Client: My target is an AAA family ATPase from Bacteroidales, possibly just one domain of it: MGFYTKVEYHTNEGRIDLVLQTDQYIYIMEFKLNGTAEEALQQIKEKHYALPFEADSRKLLRIGINFSSKTRNIEKWLAED

The starting nanobody is: QVQLVESGGGLVQAGGSLRLSCAASGFTTSRYMLWWYRQAPGKEREWVAAILIIVGSTWYADSVKGRFTISRDNAKNTVYLQMNSLKPEDTAVYYCNVNESISSTKSVNYWGQGTQVTVSA

How does it sit?

Consultant: The structures and every shift in binding are predictions, not measurements. Numbering runs sequentially along each chain, not by an antibody scheme.

The binder lies mostly against the target's strands. Its CDR2 residues L52, I54, V55 and W59 cover a hydrophobic surface that includes target L20, Y27, M29, I63, I65 and F67. Binder M33, L52, N99 and S101 gather around target W77, and binder W35 rests on target I74. Framework W47 hydrogen-bonds to the target's backbone, while salt bridges join binder R31 to target D81 and binder D62 to target R72.

Client: What about Y32→N in CDR1 with S107→T in CDR3? Y32 grazes target W77, and S107 has no lasting contact.

Consultant: Computed binding goes up, and this becomes the working design. N32 still grazes target W77, and T107 brushes target W77 and L78. Such faint contacts don't explain the gain.

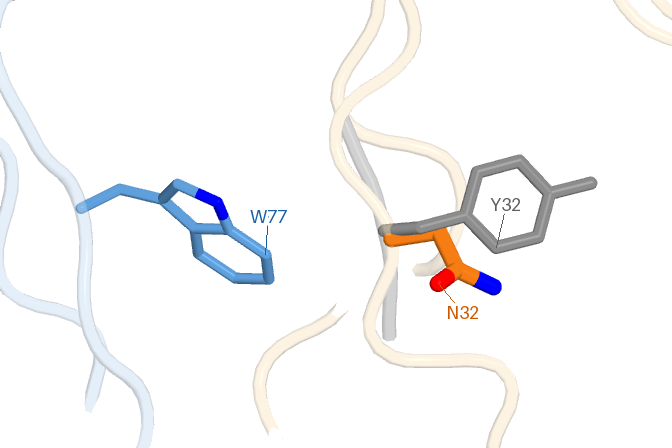
Y32→N beside target W77, with the old side chain gray, the new one orange and target residues blue. Dashes in these pictures mark polar contacts in a single prediction; the text follows the consensus of the predictions, so the two can differ.

Client: And V55→M in CDR2? The valine nestles against target L20, Y27 and M29.

Consultant: That ranks worse, so V55 stays. Methionine reaches target L18 and leaves Y27, while binder S101 gains a hydrogen bond to the backbone of target A79. A long, flexible chain may fit this patch less well than compact valine.

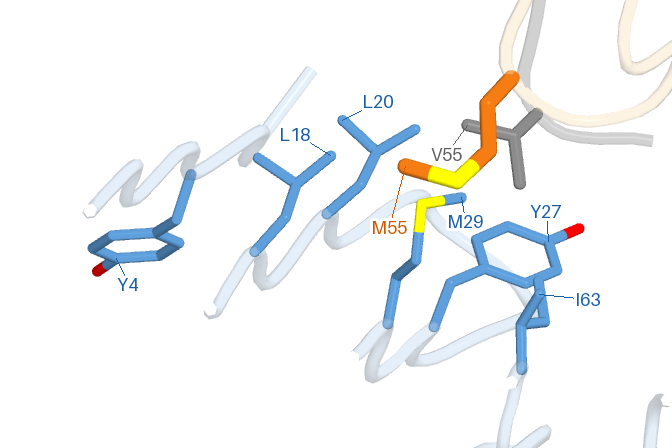
V55→M among target L18, L20, Y27 and M29.

Client: Suppose V55→Y, on that same patch, comes with K106→F, where the CDR3 lysine skims target L78?

Consultant: The pair is predicted to impair binding greatly, and no reliable pose emerges. Tyrosine may crowd the patch, though either change could be responsible.

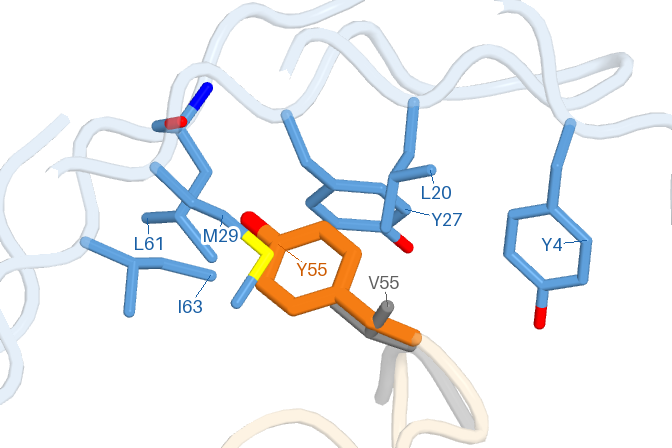
V55→Y, laid onto the earlier pose, near target L20, Y27 and M29.

Client: How about M33→L with S101→T? In CDR1, M33 lies against target I74 and W77; in CDR3, S101 also meets W77.

Consultant: Computed binding goes down sharply. The binder sits differently, with L33 on target F67 and T101 lacking a steady partner. Disturbing two neighbors of target W77 may undo the original fit.

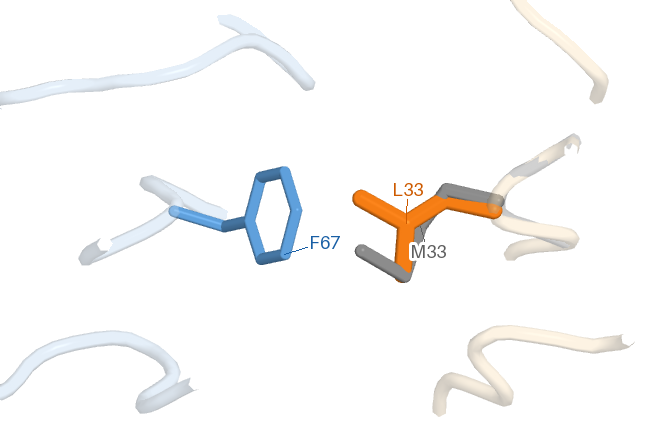
M33→L near target F67, with the old binder laid onto the new pose.

Client: What of N99→M and S101→Y in CDR3? N99 hydrogen-bonds to target W77, which S101 leans against.

Consultant: This design ranks far worse and cannot be placed with confidence. Methionine lacks asparagine's hydrogen-bonding amide, and tyrosine is much bulkier than serine; either might matter.

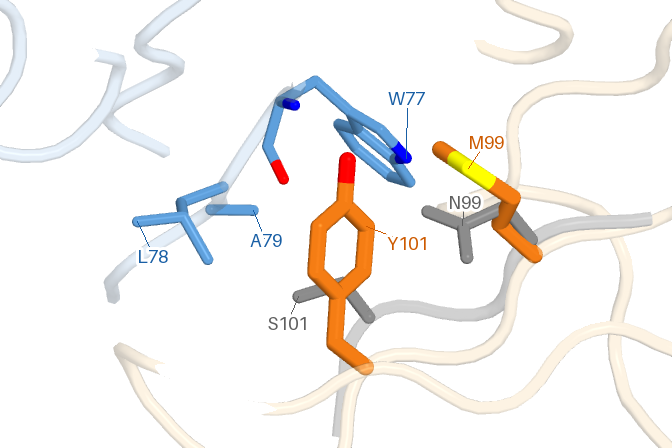
S101→Y and N99→M, laid onto the earlier pose, by target W77, L78 and A79.

Client: Take S57→I with T105→F. S57 in CDR2 lightly touches target L20 and M29, as T105 in CDR3 does target K76 and L78.

Consultant: Computed binding is about level, so neither is kept. I57 settles against target L18 and M29, and F105 grazes target L78, but binder I54 loses a contact with target L61. The gains and loss may cancel.

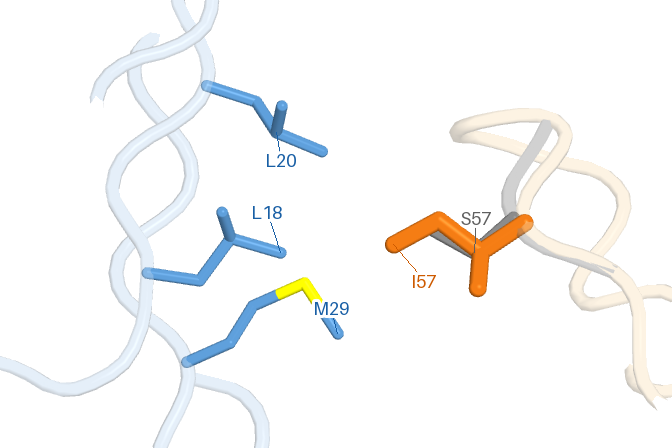
S57→I beside target L18, L20 and M29.

Client: What does S101→I do alone, replacing the serine against target W77?

Consultant: It is computed to be unfavorable. The binder adopts another pose, with I101 against target F67 and N73. The original site probably accommodates a small side chain more easily than a larger, branched one.

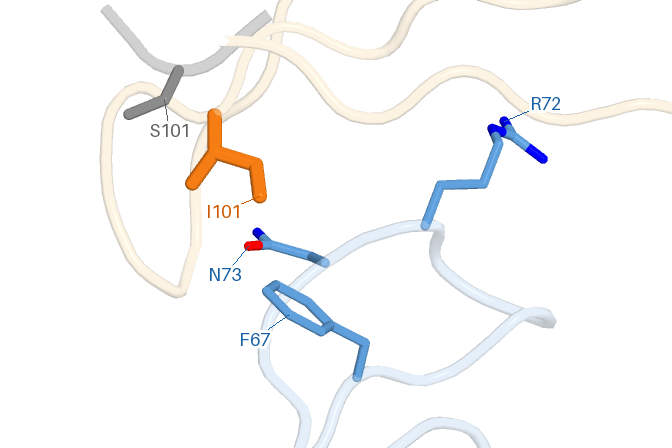
S101→I near target F67, R72 and N73, with the old binder laid onto the new pose.

Client: And R31→N with M33→I in CDR1? R31 pairs with target D81 and rests on L61, while M33 contacts target I74 and W77.

Consultant: Together they rank far worse. The pose changes, leaving N31 without steady contact and I33 on target F67. Losing the charge, methionine's reach, or both could explain it.

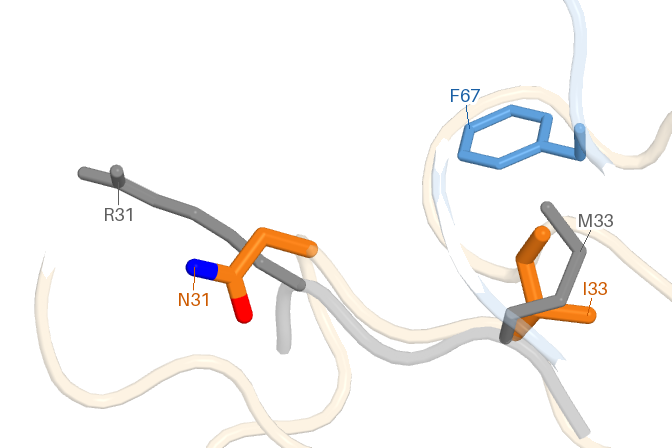
M33→I and R31→N with target F67, the old binder laid onto the new pose.

Client: What if N32→Y restores the tyrosine, alongside I53→V in CDR2? N32 brushes target W77, and I53 has no stable contact.

Consultant: The pair is predicted to improve binding and joins T107 in the working design. Y32 only brushes target W77, and V53 still has no steady partner. Elsewhere, binder N99 gains a backbone hydrogen bond with target W77, and binder I54 loses target L61. The benefit may be indirect, through loop positioning, and can't be assigned to either change.

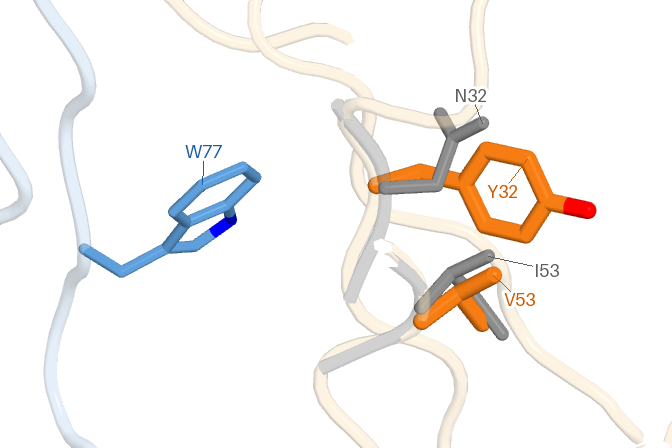
N32→Y and I53→V with target W77.

Client: How does V55→M fare in this background, with valine still on target L20, Y27 and M29?

Consultant: Computed binding goes down again. Methionine keeps those partners and adds target L18 and I63, so touching more is not enough. Fixing a flexible chain in place may cost more than it earns.

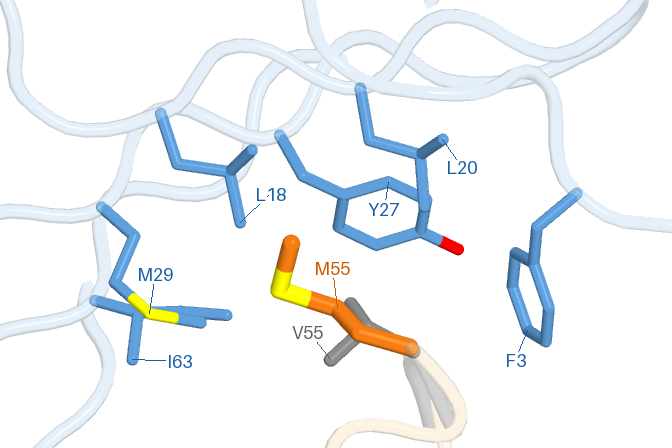
V55→M among target L18, L20, Y27, M29 and I63.

Client: Then V55→A on that patch, with N99→L? N99 now makes both side-chain and backbone hydrogen bonds with target W77.

Consultant: That is computed to be strongly unfavorable, with no dependable pose. Alanine may underfill the patch, and leucine's side chain cannot hydrogen-bond.

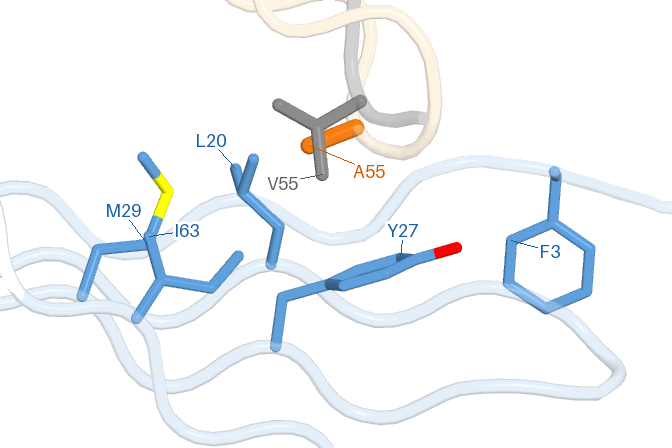
V55→A near target L20, Y27 and M29.

Client: Consider M33→F with V55→G. M33 sits on target I74 and W77, and V55 on target L20, Y27 and M29.

Consultant: The design ranks far worse, and its placement is uncertain. A rigid ring may not fit where methionine bends, while glycine removes valine's packing and could loosen CDR2.

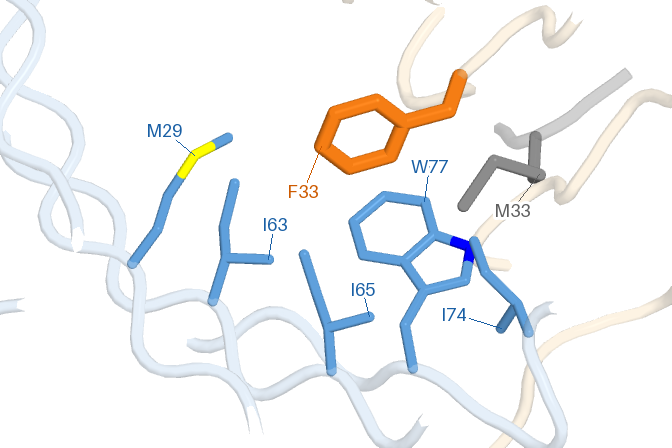
M33→F among target I63, I65, I74 and W77.

Client: What about S104→P, where CDR3 rests against target E80?

Consultant: Predicted binding is essentially unchanged, and S104 stays. Proline keeps that contact, though binder W47 stops packing against target R72. The serine hydroxyl seems dispensable here.

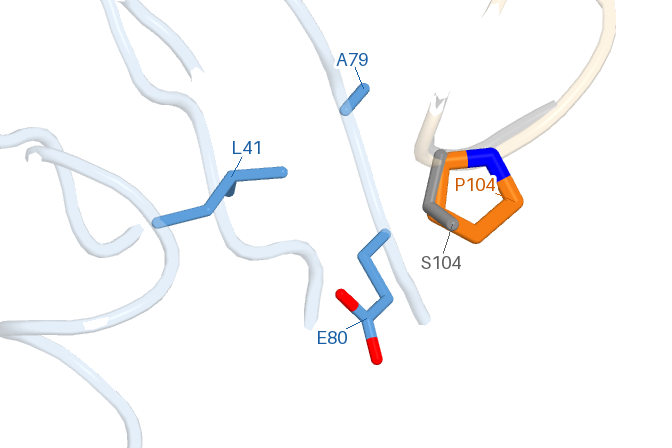
S104→P near target L41, A79 and E80.

Client: And I54→E in CDR2? The isoleucine lies against target Y27.

Consultant: This change is computed to be favorable and enters the working design. E54 hydrogen-bonds to target Y27 and packs against both Y27 and L61; binder R31 also gains contact with target L61. Glutamate probably suits the site because its carbon stem preserves packing while its carboxylate can accept a bond from the tyrosine hydroxyl.

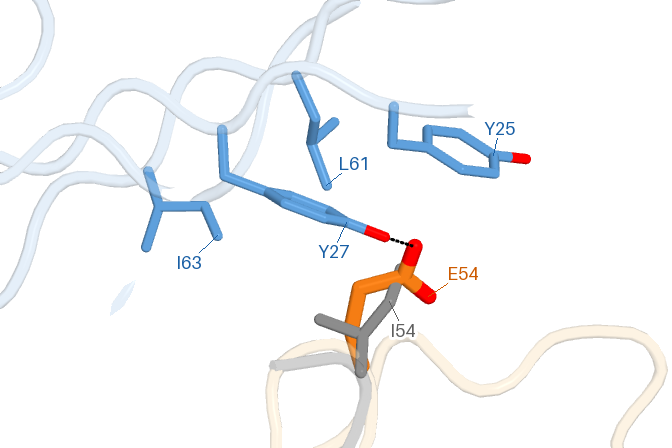
I54→E among target Y25, Y27, L61 and I63.

Client: How do R31→K and N99→T fare? R31 contacts target L61 and D81, and N99 hydrogen-bonds to target W77.

Consultant: Computed binding goes down steeply, leaving no trustworthy pose. Charge and polarity are preserved, so side-chain length and geometry likely matter at one or both positions.

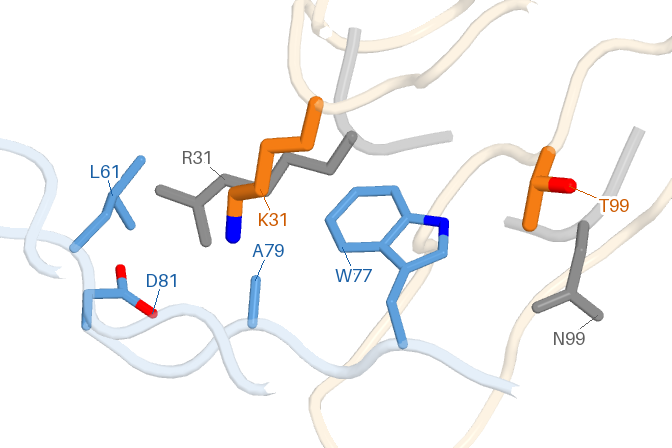
R31→K and N99→T with target L61, W77, A79 and D81.

Client: What about E54→I with S101→L? E54 bonds to target Y27 and touches L61, while S101 meets target W77.

Consultant: These are predicted to impair binding severely. I54 keeps only its packing on target Y27, and L101 spreads across target W77, L78 and A79. Binder R31 loses target L61, and binder W35 loses a hydrogen bond to target N73. Giving up glutamate probably contributes, and leucine's bulk may nudge the interface out of alignment.

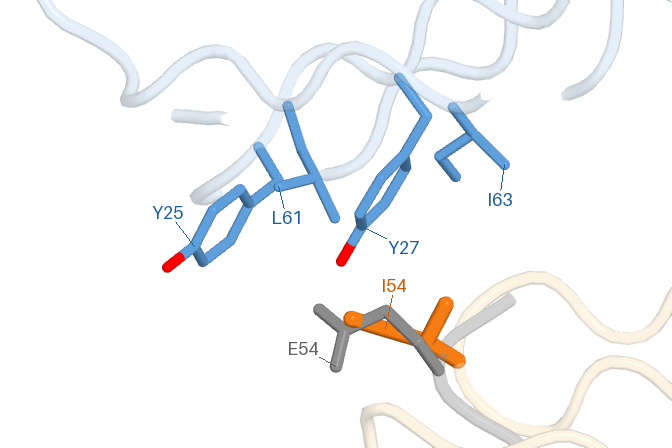
E54→I beside target Y25, Y27, L61 and I63.

Client: And E54→I with N99→D, starting from those same E54 contacts and N99's bonds to target W77?

Consultant: It ranks about the same, so the working design stands. I54 again lacks the bond to target Y27, while D99 keeps the hydrogen bonding to target W77 and adds packing. Aspartate may offset the loss of glutamate, but no design tests it alone.

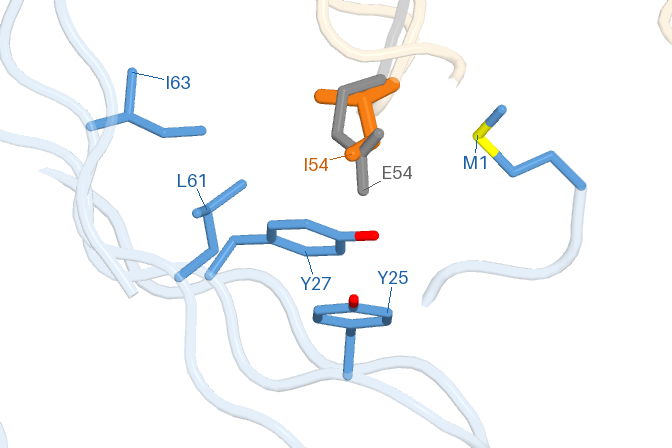
E54→I with target M1, Y25, Y27, L61 and I63.

Client: Which design is best overall?

Consultant: The one carrying I53→V, I54→E and S107→T, with Y32 as it began. It ranks far better than the start, and its predicted interface is moderately confident. Its sequence is: QVQLVESGGGLVQAGGSLRLSCAASGFTTSRYMLWWYRQAPGKEREWVAAILVEVGSTWYADSVKGRFTISRDNAKNTVYLQMNSLKPEDTAVYYCNVNESISSTKTVNYWGQGTQVTVSA

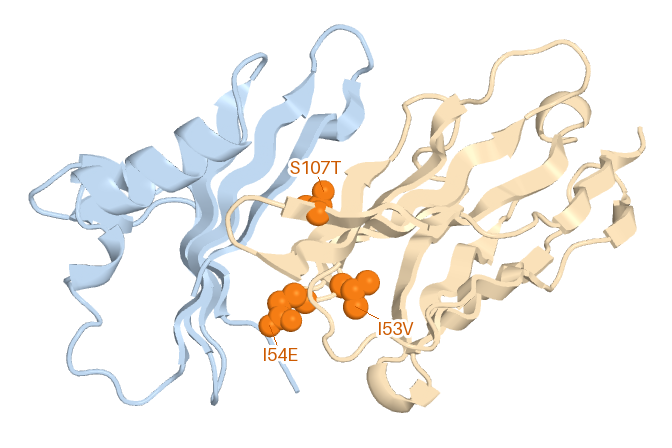
The final complex, with the target pale blue, the binder pale orange and side chains that differ from the start as orange spheres.

Client: So what does this target want from a binder?

Consultant: The predictions favor close hydrophobic packing on its strands, supported by well-placed polar groups. That means compact V55 on target L20, Y27 and M29, and E54 offering a hydrogen bond to target Y27. Around target W77, they favor flexible M33, small S101, and asparagine or perhaps aspartate at 99. Binder W35, W47, L52 and W59 and the salt bridges from R31 and D62 complete the modelled interface, though of these only R31 is varied.

They disfavor methionine at binder position 55 and extra bulk at 101, even when contacts multiply. Shrinking V55 or making it aromatic, replacing R31 or M33, and putting threonine or a hydrophobic residue at 99 also look risky, although that evidence comes only from paired changes.